The target is a PIN domain-containing protein from Pseudomonadota, possibly a single domain of it: MKGYLLDTNYLIYLADPNANPTKKAEVLQDLALKLEDPETLLFLTPLIRYEVLRGVEWDNIEKLNTLKSALKAFQTIDINDDIADLARNLFRLDKANQKNGSKKVIEKYQFDMFHFATAKENDLEILSKDRDMTAIENLFKKI

The starting binder is a nanobody (VHH): QVQLVESGGGLVQPGRSLRLSCAASGYDGMIFNMAWYRQAPGKQRELVASILLDDTTKYADSVKGRFTISRDNGKNTVYLQMNSLKPEDTAVYYCNVNNQNYWGQGTQVTVSS

This is the structural model for those sequences.
Amino acid sequence: MKGYLLDTNYLIYLADPNANPTKKAEVLQDLALKLEDPETLLFLTPLIRYEVLRGVEWDNIEKLNTLKSALKAFQTIDINDDIADLARNLFRLDKANQKNGSKKVIEKYQFDMFHFATAKENDLEILSKDRDMTAIENLFKKI
Amino acid sequence: QVQLVESGGGLVQPGRSLRLSCAASGYDGMIFNMAWYRQAPGKQRELVASILLDDTTKYADSVKGRFTISRDNGKNTVYLQMNSLKPEDTAVYYCNVNNQNYWGQGTQVTVSS
């Protein structure tokens, strides 16, 4: 049984009719390969749902409804205490690295830390487009 | 409540054709993928054919050129046209939506002389 966590950009390319057609085709083809296995499971979280939907303009109801319909196609994993604790430790370790002379602040990675933690605690692979989890993976190796 | 109803199976001689239909009801989401799977006794369920939102299709090697998947998006219905049937096509055929864990009872296809 293979489980995947779909991140924000992957979902947007899949569901938005006005998305870049080359990127959309790449996402659709990748999804088709995953779905060759009948035991494949596809998940999102309330945080991923928030990220996908928050970018829709207030008065663009058609786009909002299109994206909401797409998100119903996937199962939801709740963010529990174990996920939050792992995300917290990733954040704390990164902050400690800043005290050791690092100038980088991983505030932009706060949601990605939760996505990584969700995938790790549920033994999932993250499906993403144009996103690199390498920095968070390296933090995880030091925990 | 999601319900998947497969139909169109039966007992046929080798070389003949069958057309399977599957109606999905109660599904409250965007359909990105509709697919046919089959399961012979003692074997794992295997993908036969799939059709994506953009009408891209995929087929198992064993059925290419003989089977055709199609859909009617207005009715959430997927079809499988099965031509040149062989005894090895004998199985219970199931449809599926978005690879989710919702399965109907399936429809039996038996190819036998």

The site combines helical target residues, including L14, L28, A32, L35, E36, S69, A70, K72 and A73, with loop residues such as P38, T40 and F74. Numbering is sequential along each chain, not by an antibody scheme. All structures and outcomes here are computed, and none comes from an assay. Each mutant is compared with the baseline, the best design so far.

What does F32E do in the binder's CDR1? The modelled interaction gets weaker. F32 rests against target L14, A70, A73 and F74, and the mutant has no reliable pose. This nonpolar patch probably cannot compensate a glutamate for the water it sheds.

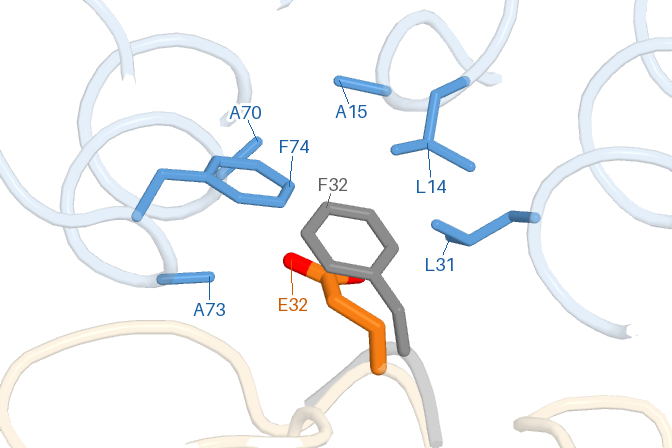
F32E overlaid on the baseline pose near L14, A70, A73 and F74, with the old side chain gray, the new one orange and target residues blue. Dashes in these pictures mark polar contacts in a single prediction; a bond that most other predictions lack is treated as absent in the text.

How does N99D fare in CDR3? It is predicted to be very harmful. N99 touches target L35 and P38 and hydrogen-bonds to the T40 backbone, while the mutant's placement is uncertain. Aspartate has no side-chain hydrogen-bond donor, and nearby target E36, D37 and E39 may repel it.

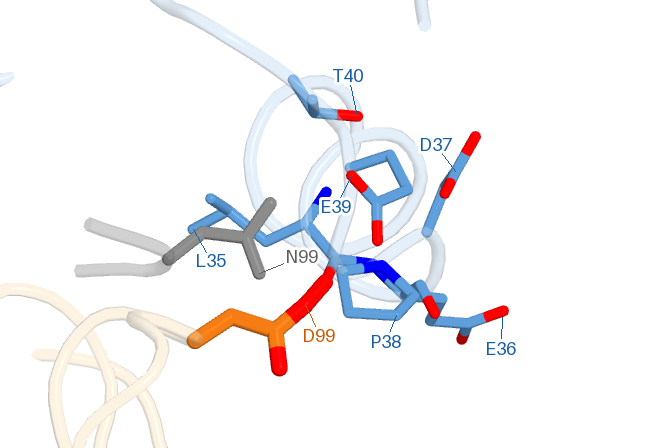
N99D beside target residues L35 through T40.

What follows from D54S in CDR2? The modelled interaction weakens. D54 lies against target L28, and with serine no dependable pose emerges. The shorter side chain may cover that leucine less well.

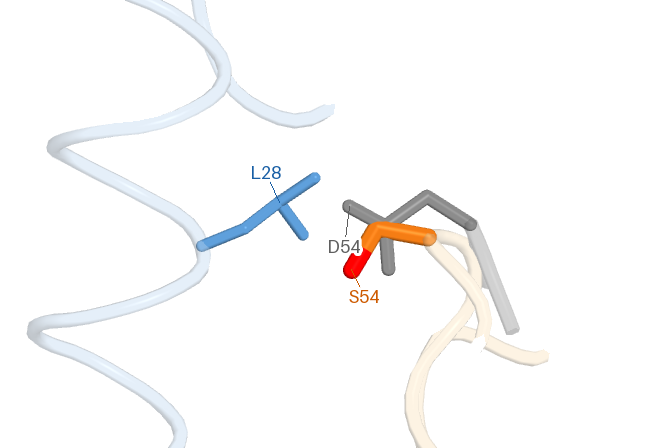
D54S beside target L28.

What about D28R in CDR1? This substitution is predicted to be harmful. D28 forms a salt bridge with target K72, whereas the mutant cannot be placed with confidence. Arginine plausibly turns attraction into repulsion and adds bulk.

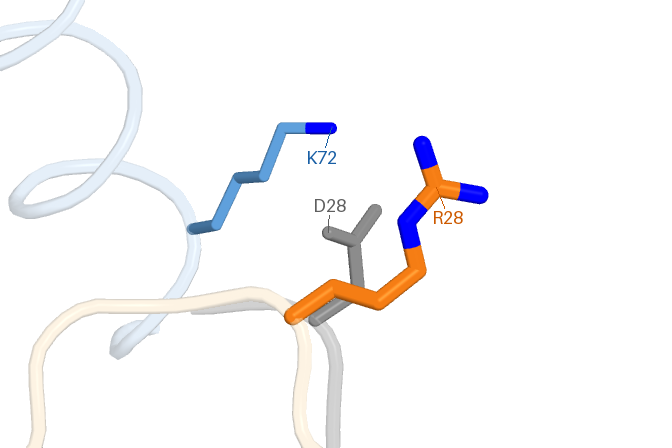
D28R beside target K72.

And D28E at the same position? It is predicted to be harmless, though no improvement. Glutamate only grazes target K72, and the binder loses its M30 packing on S69, Y37 packing on P38 and N99 bond to T40. An acid seems acceptable here even without the salt bridge, and D28 stays.

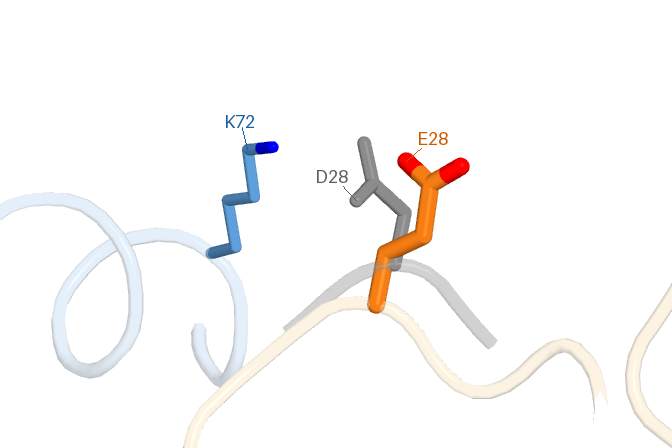
D28E beside target K72.

Where does D54N leave the design? The modelled interaction is essentially unchanged. Asparagine brushes target L28 and Q29, while binder L52 leaves L28 and M30 loses its packing on S69. Given the serine result, size and shape may matter more than charge at this position. D54 stays.

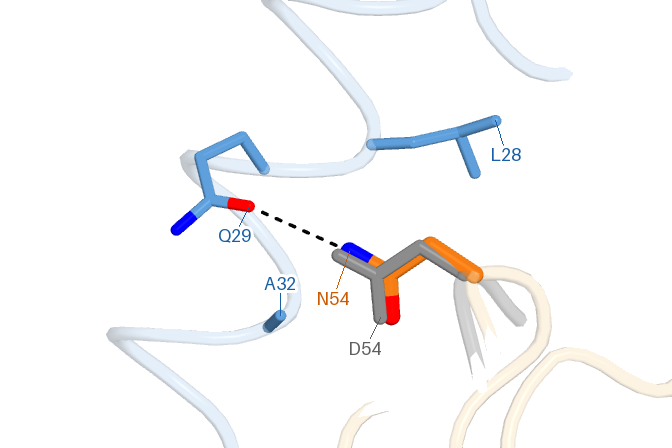
D54N near target L28, Q29 and A32, with the old binder overlaid on the new pose.

What happens with N99E in CDR3? The modelled interaction gets much weaker. N99's contacts with target L35, P38 and T40 give way to an uncertain pose. Both acids do badly, which suggests that negative charge is the problem beside this acidic loop.

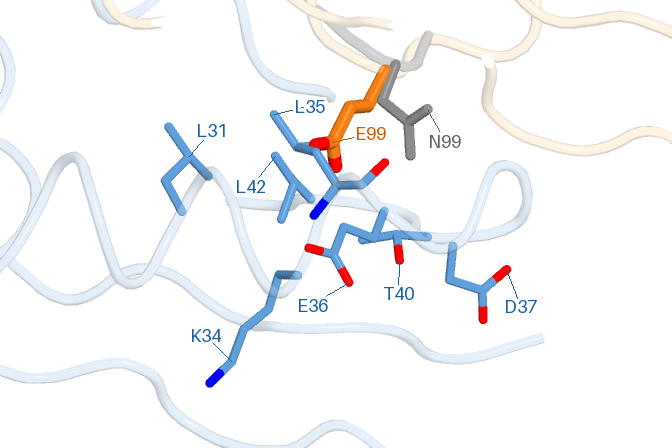
N99E overlaid on the baseline pose near target L35, E36, D37 and T40.

How does L52Y affect CDR2? It is predicted to be helpful and becomes the baseline. Leucine contacts target L28 and A32, whereas tyrosine contacts A32 and L35, with binder L53 taking over at L28. Broader coverage of this nonpolar helix face may outweigh the loss of M30's packing on S69 and N99's bond to T40.

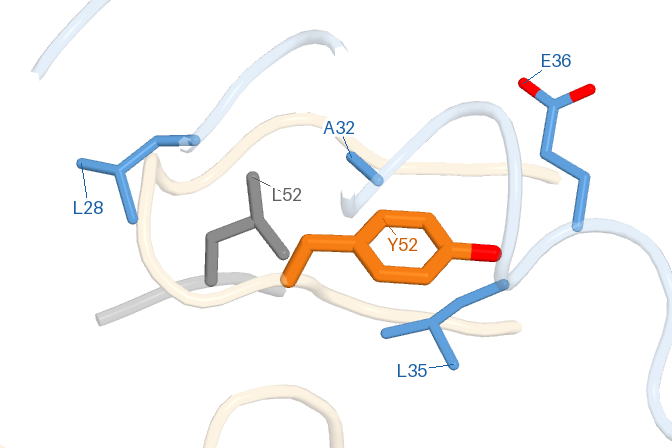
L52Y near target L28, A32, L35 and E36.

With Y52 in place, what does M30F do in CDR1? The modelled interaction becomes far weaker. M30 sits against target A70, and its backbone hydrogen-bonds to that of S69. The mutant has no trustworthy pose, perhaps because a rigid ring cannot fit where flexible methionine does.

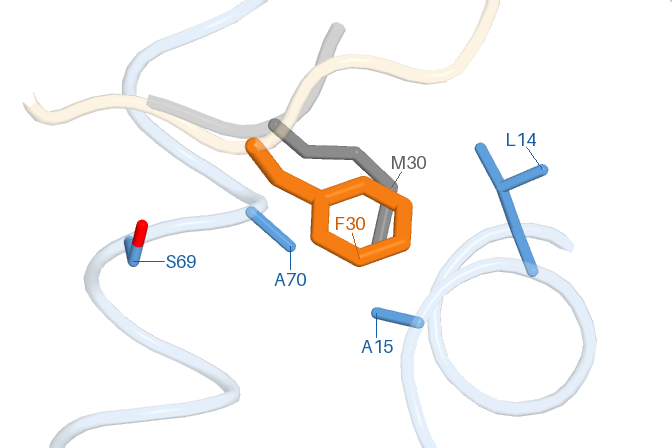
M30F near target L14, A15, S69 and A70.

What comes of Y27A, also in CDR1? It is predicted to be neutral. Tyrosine only skims target A73, while alanine settles against K72 and A73 in a shifted pose. Binder M30 gains L14 and F74, and F32 trades A73 for L28, but the D28 salt bridge and M30 backbone bond disappear. These changes seem to cancel, and Y27 stays.

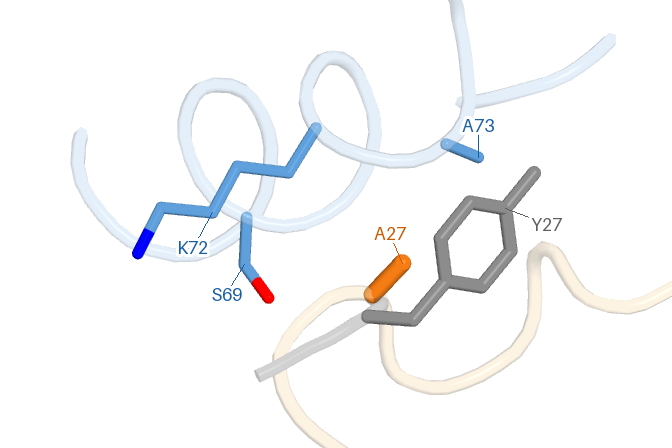
Y27A near target S69, K72 and A73, with the old binder overlaid on the new pose.

How does N99D fare on the Y52 baseline? It is again predicted to be very harmful. N99 now just rests on target L35, and the mutant again lacks a reliable pose. With the T40 bond already absent, charge looks the likelier explanation.

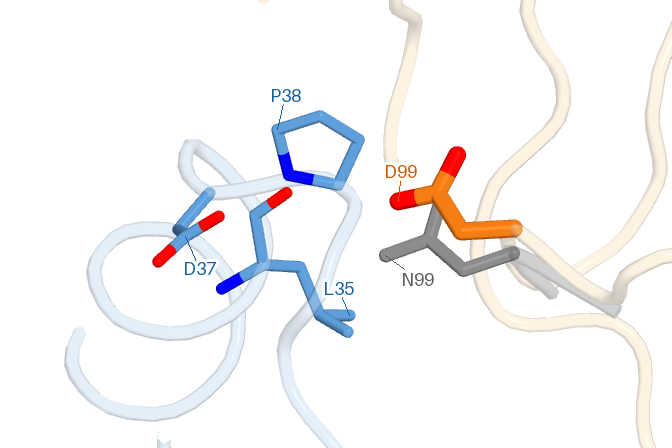
N99D overlaid on the baseline pose near target L35, D37 and P38.

What is the effect of Q100M in CDR3? The modelled interaction gets stronger, and M100 is carried forward. Glutamine only brushes target A73 in the baseline, and methionine makes no lasting target contact. Binder Y27 gains packing on K72, but the contacts do not clearly explain the improvement.

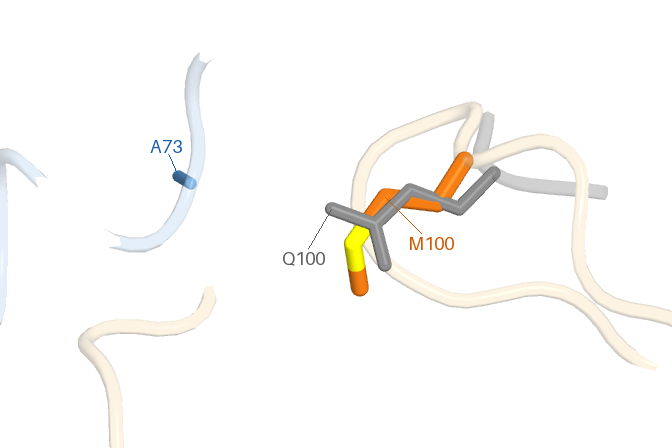
Q100M beside target A73.

What does D28W bring to CDR1? It is predicted to be strongly harmful. The salt bridge to target K72 vanishes, and tryptophan finds no steady partner. Binder M30 gains L14 but loses its bond to S69, F32 trades A70 for L35, and N99 leaves L35. Since glutamate is tolerated without the bridge, the ring's bulk may be unsettling the loop.

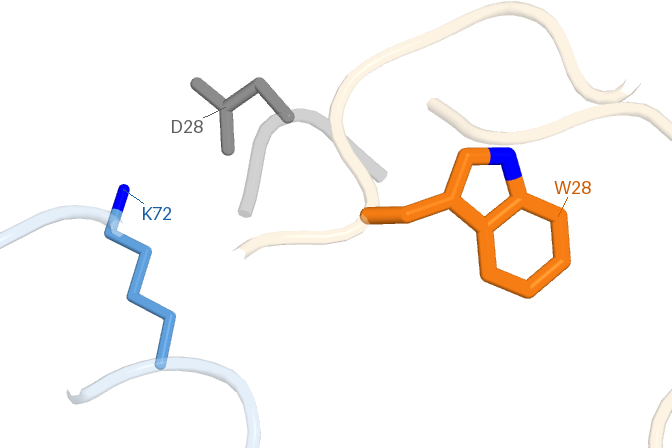
D28W beside target K72.

And G29D, one residue along? The modelled interaction weakens greatly. Glycine barely meets target S69 and K72, whereas aspartate packs against K72 and A73 and forms a salt bridge with K72. Binder Y27 and D28 lose their packing on that lysine, D28 gains a backbone hydrogen bond with S69, and N99 moves from L35 to P38. The loop may need glycine's backbone freedom more than another ion pair.

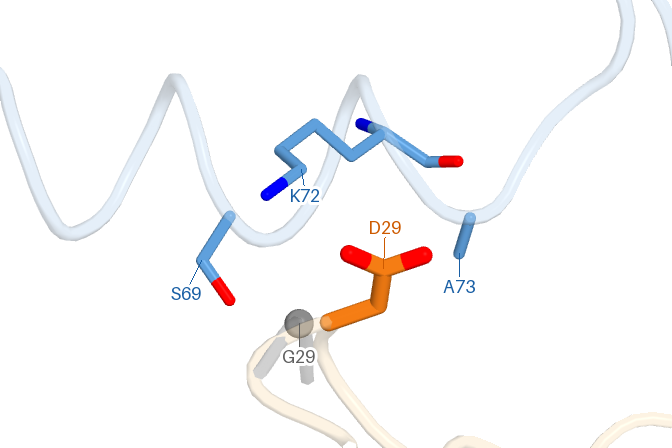
G29D near target S69, K72 and A73.

How does N99G play out in CDR3? It is predicted to be helpful and joins the baseline. Asparagine here packs on target L35 and hydrogen-bonds to its backbone, while glycine only grazes L35 and T40. The binder's framework engages instead: Y37 bonds to the L35 backbone, R45 meets P38 and L47 meets E36, although D28 loses its packing on K72. Removing the side chain probably lets the framework approach without adding charge.

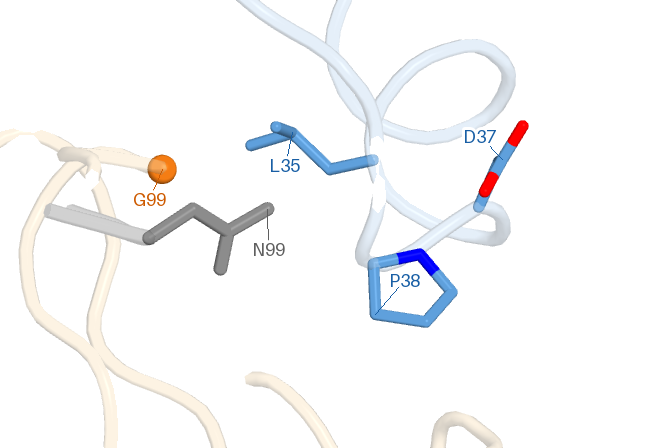
N99G near target L35, D37 and P38.

What does N101W do in CDR3? The modelled interaction stays about level. Asparagine lies against target L41, and tryptophan against Q75 instead. One contact apparently substitutes for the other, and N101 stays.

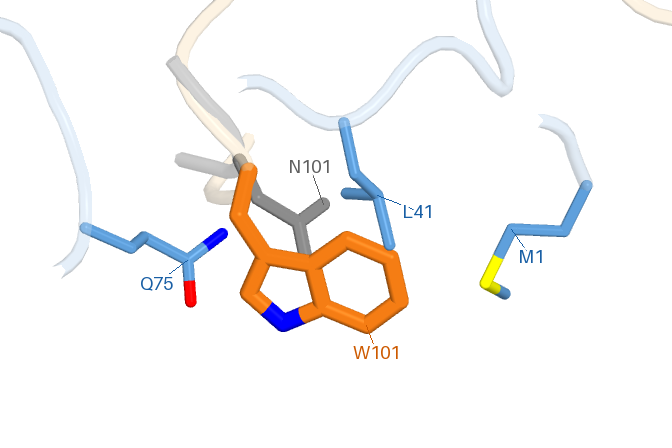
N101W near target M1, L41 and Q75.

The best design carries L52Y, N99G and Q100M. Its modelled interaction is much stronger than at the start, and its interface is predicted with moderate confidence. Its sequence is: QVQLVESGGGLVQPGRSLRLSCAASGYDGMIFNMAWYRQAPGKQRELVASIYLDDTTKYADSVKGRFTISRDNGKNTVYLQMNSLKPEDTAVYYCNVNGMNYWGQGTQVTVSS

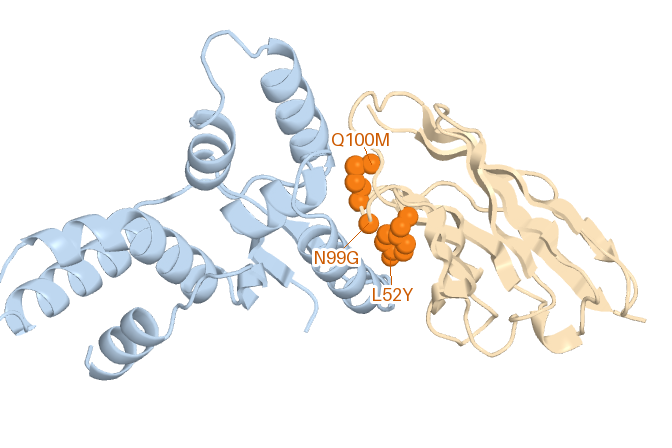
The final complex, with the target pale blue, the binder pale orange and side chains that differ from the start as orange spheres.

For this target, the predictions favor nonpolar side chains against the helices. In the final model, binder F32 covers target L14, L31, A73 and F74, flexible M30 covers A15, S69 and A70 while bonding to the S69 backbone, and aromatic Y52 rests on A32. Methionine is preferred to glutamine at binder position 100, where it ends up against A73.

Around that core, the predictions favor an acid at binder position 28 near target K72, aspartate or asparagine at 54 near L28, and glycine at 29 and 99. Framework Y37, R45, L47 and CDR2's K58 engage target L35, E36 and P38, with K58 forming a salt bridge to E36, though none of these is varied. Binder positions 27 and 101 look more tolerant. The substitutions predicted to be worth avoiding are acids at 29, 32 or 99, arginine or tryptophan at 28, phenylalanine at 30 and serine at 54.